# Mutating a nanobody against an Acetobacteraceae protein

The target is an Acetobacteraceae protein of unassigned function, or possibly one domain of it.

Target sequence: MTTFKAFVPFGPDAQVQTIDQMTVENDPKRVSVYGRLDITHDQAGLDKARALSALLDAIVARLEAATALPEHTSSSPNTHPMNNPFA

Starting nanobody (VHH) sequence: QVQLVESGGGLVQAGGSLRLSCAASGSISRFDVMGWYRQAPGKQRELVAAILFNVLKDYADSVKGRFTISRGNAKNTVYLQMNSLSVEDTAVYYCAAAYGKTAIFSDPEEEWDYWGQGTQVTVSS

Predicted starting complex, target first:
Amino acid sequence: MTTFKAFVPFGPDAQVQTIDQMTVENDPKRVSVYGRLDITHDQAGLDKARALSALLDAIVARLEAATALPEHTSSSPNTHPMNNPFA
Amino acid sequence: QVQLVESGGGLVQAGGSLRLSCAASGSISRFDVMGWYRQAPGKQRELVAAILFNVLKDYADSVKGRFTISRGNAKNTVYLQMNSLSVEDTAVYYCAAAYGKTAIFSDPEEEWDYWGQGTQVTVSS
């Protein structure tokens, strides 16, 4: 089955997305956001704002999920529910 | 009515490059996501690349580093720059577009509203 992964905040693979002169770097420990993004009052600015919003939403979702996970990793029969069942 | 029209396909030698283009005809709102699929003979159609909000990009593992998706300033136009082509890239390439701002960051299997008719890319050894 073909795997297609857009942006997985704090995932196992290093990923980079860029918006204009702003860079979003991602690895298992952190997401780094740096550079400059000018959001002009036109369609291009709306596109960039929507892109930034989508990236932040993905980051927030992963952080909220992480804080909800129990610390038990070896309790039987207790395993974490799978959030990403690989097909 | 809206039609997606692909162009730029053709025959190319292995190691070569091609640039595919796709434009929407008619009067329609700017798509949230545009993308490229391909279907090789006897195989299922697979997603190759997608671009959300003309900005955020994702690629199939098999094409990362070789293919680049982009959108121009022209409304509802998408490009696929294909470098370092090999015979495994031979396929009909289809443009697709949708409204649905989360298609690139979630499981994308069902959200495409419009499809092009395809353009053949043939890579000779």

All structures and outcomes here are computed predictions, and none has been checked by experiment.

## Step 1: V55Y

With the starting nanobody as the baseline, V55Y in CDR2 ranks far worse. V55 nestles among target residues I19, D47, K48 and A51, where a strand meets a helix, while the tyrosine variant has no reliably predicted binding mode. A large aromatic ring probably does not fit a space that suits a small, branched side chain.

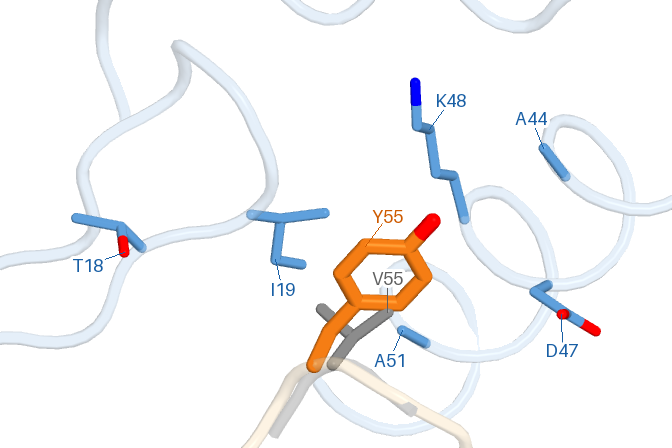
V55Y, with the old side chain in gray, the new one in orange, and target residues including I19, D47, K48 and A51 in blue. Each close-up shows one of several predicted models, with close polar atoms joined by dashes; the text goes by what most predictions agree on, which may be fewer bonds.

## Step 2: D32E

The CDR1 mutation D32E gives a poorer predicted binder. D32 forms a salt bridge with the target's R50, and with glutamate the nanobody's placement becomes uncertain. Because the charge is unchanged, the likely cause is the extra methylene, which adds flexibility and may misplace the carboxylate.

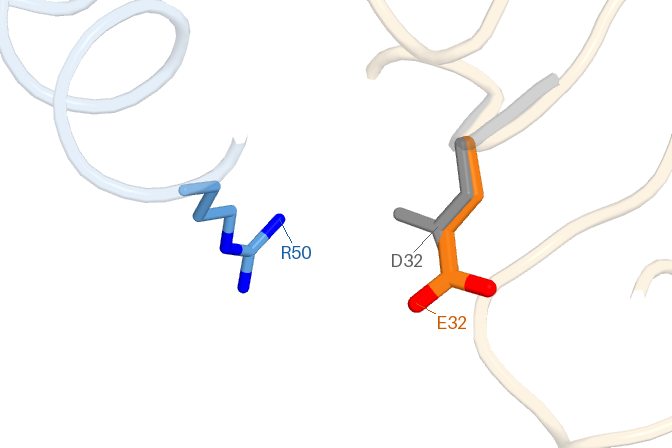
D32E beside target R50, with the variant laid onto the earlier design's pose.

## Step 3: F53V

F53V, in CDR2, makes predicted binding much weaker. The phenylalanine ring lies against R50 and A51 on the target's helix, whereas the valine variant cannot be placed with confidence. Valine is also hydrophobic, so what goes missing is presumably the ring's reach and broad, flat face.

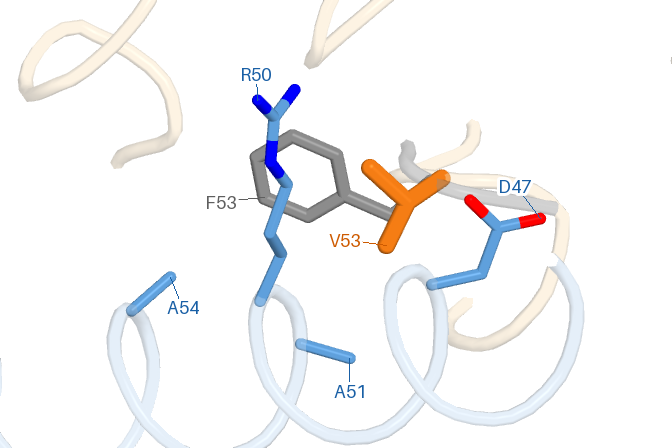
F53V with target residues D47, R50, A51 and A54.

## Step 4: A50K/N54K

A50K/N54K puts two lysines into CDR2 and underperforms in silico. In the baseline, A50 only grazes target F4, while N54 rests against target D47 and hydrogen-bonds to it. The variant's pose is too doubtful to show what either lysine does, and this step alone cannot divide the loss between them.

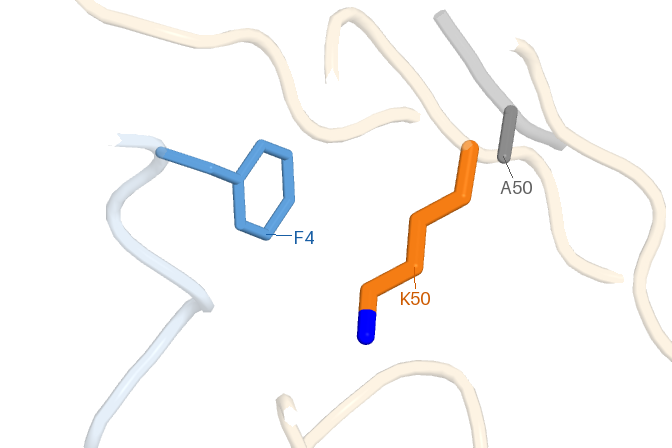
The A50K mutation beside target F4.

## Step 5: R30D

Reversing a CDR1 charge with R30D produces a design that is far inferior by the score. R30 makes a salt bridge with target D47, and no dependable complex emerges for the variant. Aspartate would remove that attraction and bring two negative charges near each other, a plausible reason for the drop.

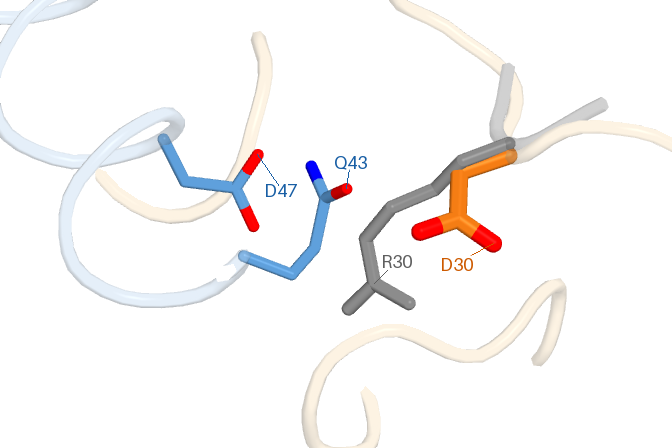
R30D overlaid on the earlier design's pose, near target Q43 and D47.

## Step 6: N54K

On its own, N54K ranks far worse than the baseline. The short amide that hydrogen-bonds to target D47 is gone, and the pose is unresolved. Lysine might seem a natural partner for aspartate, but it may be too long for this spacing.

This mutation is enough to account for the loss in step 4. That pair actually falls less far, so it offers no evidence that A50K is harmful.

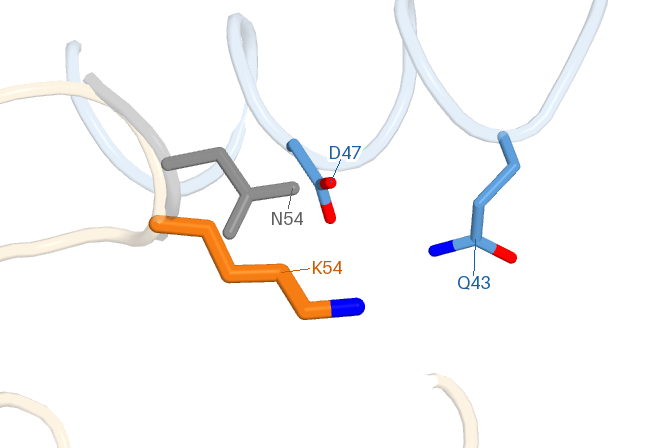
N54K with target residues Q43 and D47.

## Step 7: R30Y/F53E

The double mutation R30Y/F53E yields a much poorer predicted binder. It removes both the arginine that pairs with target D47 and the ring that covers target R50 and A51, leaving no trustworthy pose. Glutamate could in principle attract the target's R50, but nothing suggests such a rescue. Neither mutation's share is isolated here.

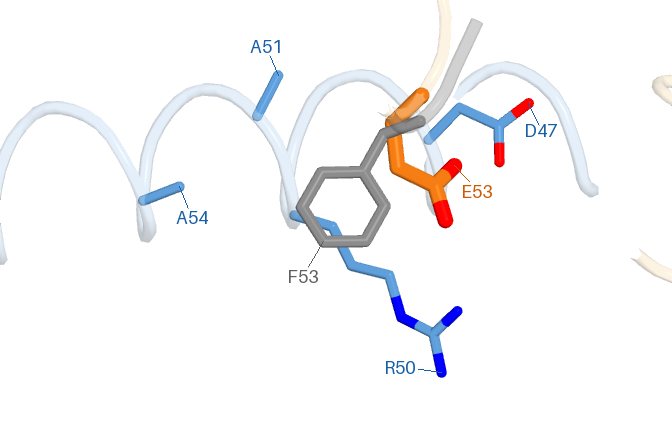
F53E laid onto the earlier design's pose, with target D47, R50, A51 and A54.

## Step 8: L56M

With L56M in CDR2, predicted binding is weaker. L56 spans the target's strand and helix, touching Q17, I19, A51 and L55, while the methionine's contacts cannot be assigned reliably. The two side chains are similar in size and hydrophobicity, which suggests that leucine's branched, less flexible shape fits better.

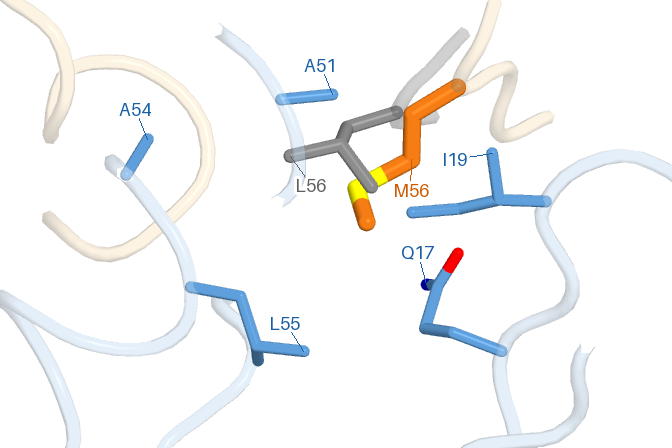
L56M among target residues Q17, I19, A51, A54 and L55.

## Step 9: R30Y

R30Y alone underperforms by a wide margin in silico. Tyrosine cannot replace the salt bridge to target D47, and the prediction settles on no clear arrangement. With aspartate also faring badly, this baseline appears to lean on the charge pair, although tyrosine's bulk may contribute. The fall in step 7 therefore says little about F53E itself.

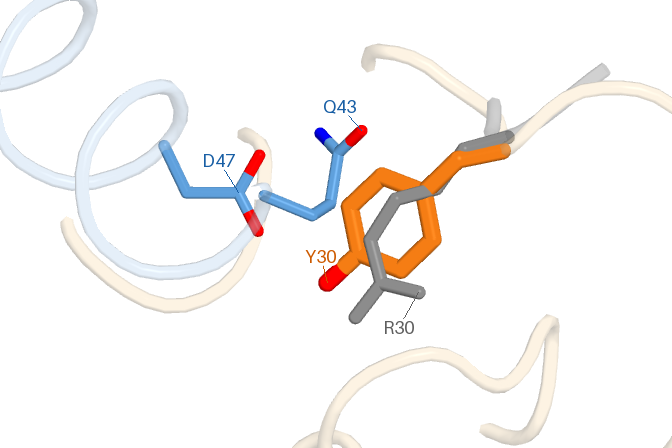
R30Y near target Q43 and D47, superimposed on the earlier design's pose.

## Step 10: F53H/K57S

Combining F53H/K57S in CDR2 leaves the design far inferior by the score. In the baseline, F53 contacts target R50 and A51, and the backbone of K57 hydrogen-bonds to target Q17. The variant's geometry is uncertain. Serine could make the same backbone bond, so the smaller, more polar histidine ring is a reasonable suspect, but the two mutations are not tested apart.

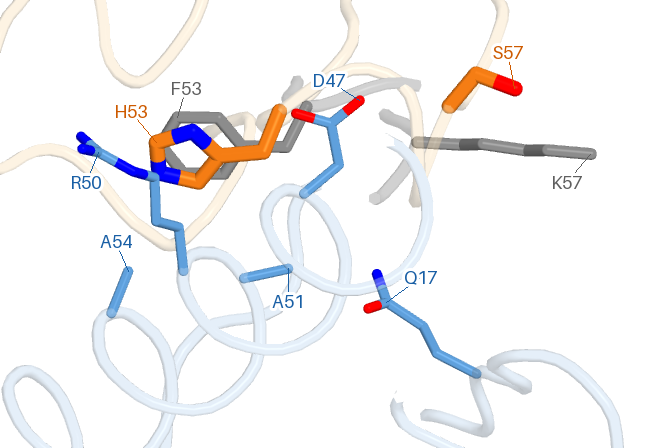
F53H/K57S with target residues Q17, D47, R50, A51 and A54.

## Step 11: A50L

A50L, in CDR2, ranks better and becomes the new baseline. Alanine hardly reaches target F4, whereas leucine packs against it. The longer hydrophobic side chain probably fills a gap beside this aromatic loop residue, which the nanobody's L47 and D58 already contact in the starting design.

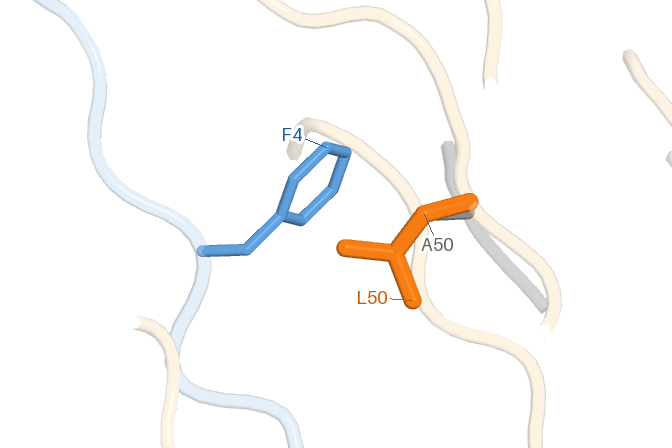
A50L next to target F4.

## Step 12: K101H/I104Y

Adding K101H/I104Y in CDR3 to the A50L baseline gives a better predicted binder, and both mutations are carried forward. K101 has no steady partner, but H101 lies against target A54 and D57. Position 104 trades isoleucine's contact with target A54 for a tyrosine that touches target Q17 and hydrogen-bonds to it.

The pose also shifts. The nanobody's L52 now meets target A51, which L56 leaves, and D58 gains a hydrogen bond to target Q17. In CDR1, D32 loses its salt bridge with target R50, and R30 loses a contact with target Q43. Engaging both helix and strand through CDR3 may outweigh these losses, but the credit belongs to the pair.

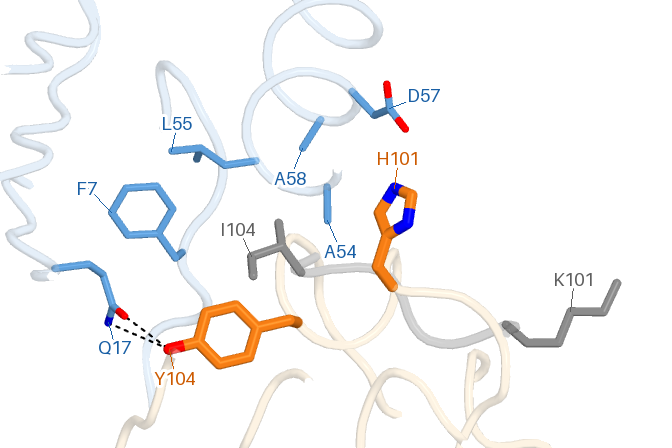
K101H/I104Y with target residues F7, Q17, A54, L55, D57 and A58.

## Step 13: D58N

D58N in CDR2 makes predicted binding stronger and joins A50L/K101H/I104Y in the baseline. Both side chains contact target F4, but the hydrogen bond moves from target Q17 to the backbone of target K5. Nearby, the nanobody's K57 regains its backbone hydrogen bond to target Q17, and framework residue D61 gains a salt bridge with target K5.

Unlike aspartate, asparagine's side chain can donate a hydrogen bond as well as accept one. That ability, or the loss of charge, may help this stretch settle along the target's loop.

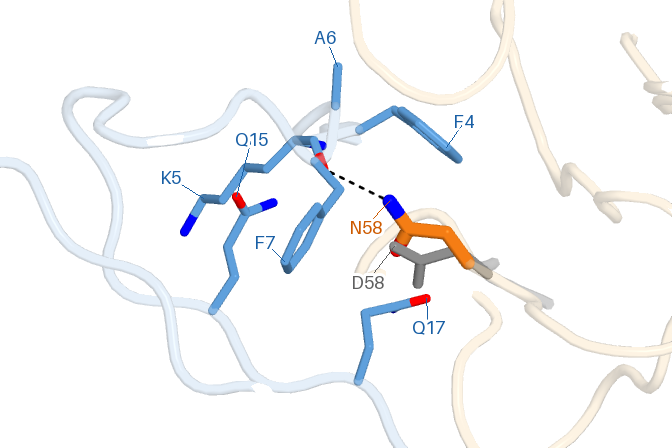
D58N with target residues F4, K5, A6, F7, Q15 and Q17.

## Step 14: V55L

Against the updated baseline, V55L is inferior by the score. Leucine keeps valine's contacts with target D47, K48 and A51 but loses target I19, and the nanobody's L52 comes away from target A51. As with tyrosine in step 1, extra bulk seems to prevent a snug fit, so a larger hydrophobic residue need not pack better.

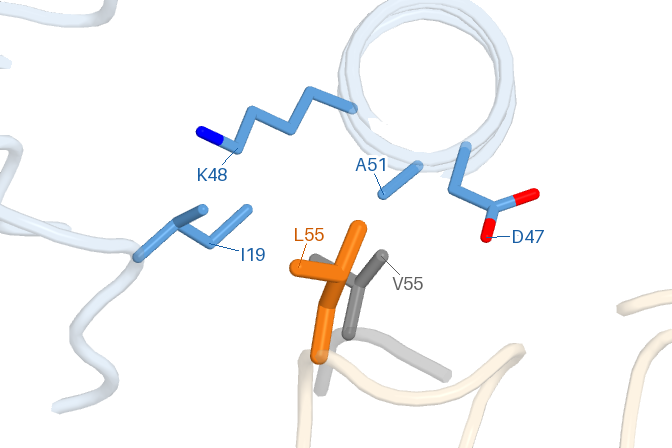
V55L among target residues I19, D47, K48 and A51.

## Step 15: R30L/Y104F

R30L/Y104F ranks about level with the baseline, which stays in place. The salt bridge from R30 to target D47 and the hydrogen bond from Y104 to target Q17 both disappear. L30 only brushes target R50, and F104 makes light contact with target F7 and Q17. Elsewhere, the nanobody's L52 picks up target A54, while its A60 loses target F4.

The contacts do not readily explain so little change. Perhaps the interface built up since step 11 depends less on R30, or leucine is simply less disruptive than aspartate or tyrosine.

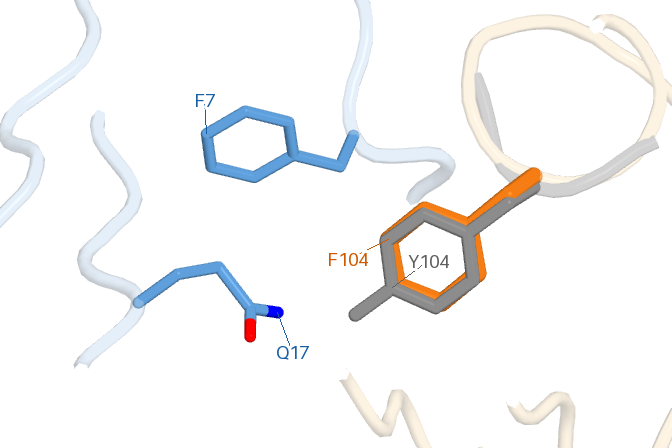
The Y104F mutation beside target F7 and Q17.

## Step 16: H101I

The CDR3 mutation H101I underperforms in silico. Histidine touches target A54 and D57, whereas isoleucine retains only A54. Contact with target A51 also passes from the nanobody's L52 back to L56. A polar ring probably suits the edge of an acidic residue better than a hydrocarbon does. Lysine makes no steady contact from this position in the earlier design, so shape may matter too.

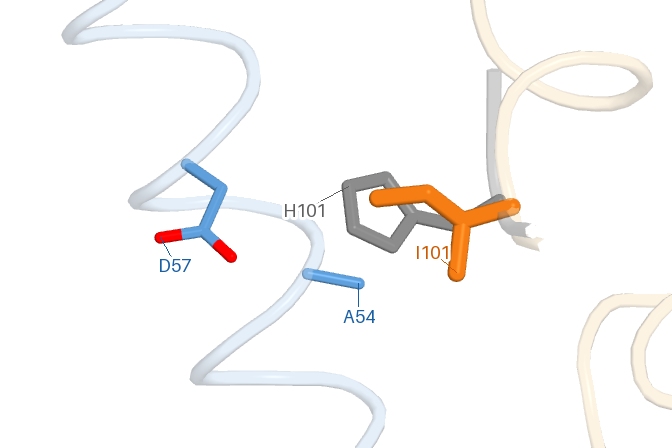
H101I with target residues A54 and D57.

## Step 17: R30S/F53Y

With R30S/F53Y, predicted binding is essentially unchanged, and the baseline is kept. Serine gives up the salt bridge to target D47 and finds no stable partner, while Y53 covers target R50 and A51 just as phenylalanine does. Unless the two effects cancel, this suggests that R30 is dispensable in this background and that position 53 accepts either six-membered aromatic ring.

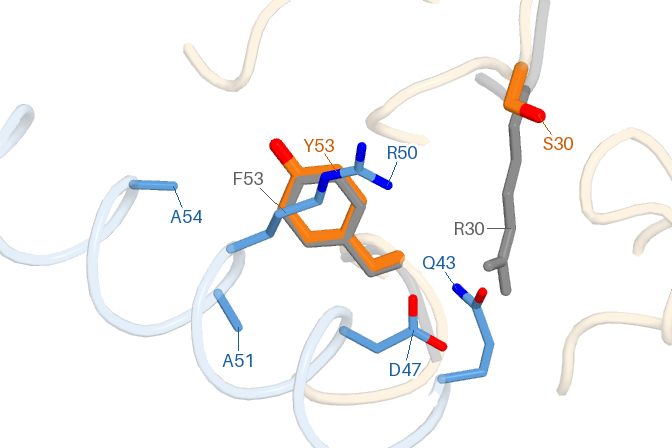
R30S/F53Y with target residues Q43, D47, R50, A51 and A54.

## Step 18: L50V/V55H

L50V/V55H, both in CDR2, makes a far poorer predicted binder. In the baseline, L50 contacts target F4 and V55 sits among target I19, D47, K48 and A51, but the variant has no convincing pose. Valine may fall short of the target's F4, and histidine may crowd the site where tyrosine and leucine also do worse. Either or both could cause the drop.

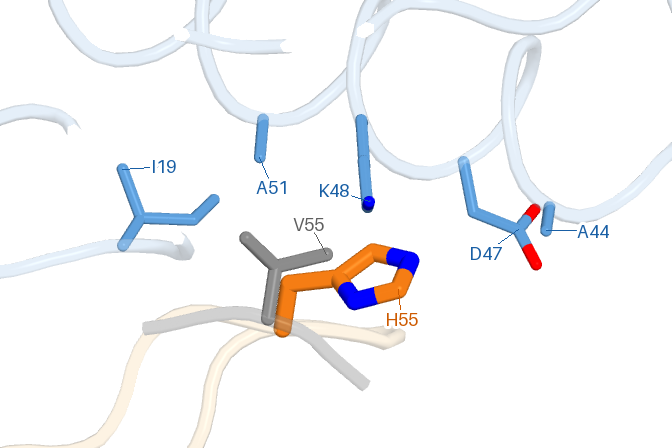
V55H with target residues I19, A44, D47, K48 and A51.

## The final design: A50L/D58N/K101H/I104Y

The best design in the series is the baseline reached in step 13. It ranks far better than the starting nanobody, and its interface is predicted with confidence.

Final sequence: QVQLVESGGGLVQAGGSLRLSCAASGSISRFDVMGWYRQAPGKQRELVALILFNVLKNYADSVKGRFTISRGNAKNTVYLQMNSLSVEDTAVYYCAAAYGHTAYFSDPEEEWDYWGQGTQVTVSS

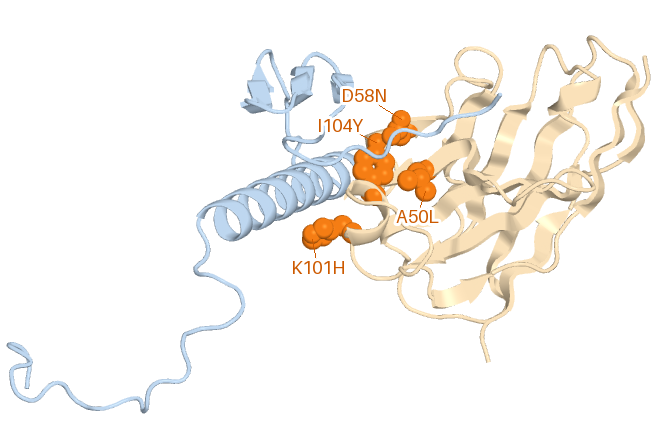
The whole final complex, with the target in pale blue, the nanobody in pale orange and the side chains that differ from the start as orange spheres.

## What this target wants from a binder

The predictions favor a closely fitted, hydrophobic CDR2 against the target's helix and neighboring strand. Position 55 does best with a small valine among target I19, D47, K48 and A51. Position 53 suits phenylalanine, and apparently tyrosine, over target R50 and A51. Leucine is preferred to methionine at position 56, beside target Q17 and I19, and L52 adds contact with target A51.

Along the target's N-terminal loop, the favored design surrounds F4 with the nanobody's L47, L50, N58 and A60. Leucine at 50 and a neutral amide at 58 each improve the ranking as single mutations. Polar contacts complete this side, with N58 bonding to the backbone of target K5, D61 engaging target T3 and K5, and the K57 backbone bonding to target Q17.

In CDR3, the predictions favor rings: histidine at 101 against target A54 and D57, an aromatic residue at 104 near target Q17, and F105, which is never varied, against target F7, A54, L55 and A58. The CDR1 salt bridges appear important in the starting design but less so later, when the D32 bridge is gone and paired mutations replace R30 at little cost.

The changes to avoid, by these predictions, are extra bulk at nanobody position 55, a small side chain at 53 and isoleucine at 101. In the starting background, they also include lysine at 54, glutamate at 32, and aspartate or tyrosine at 30.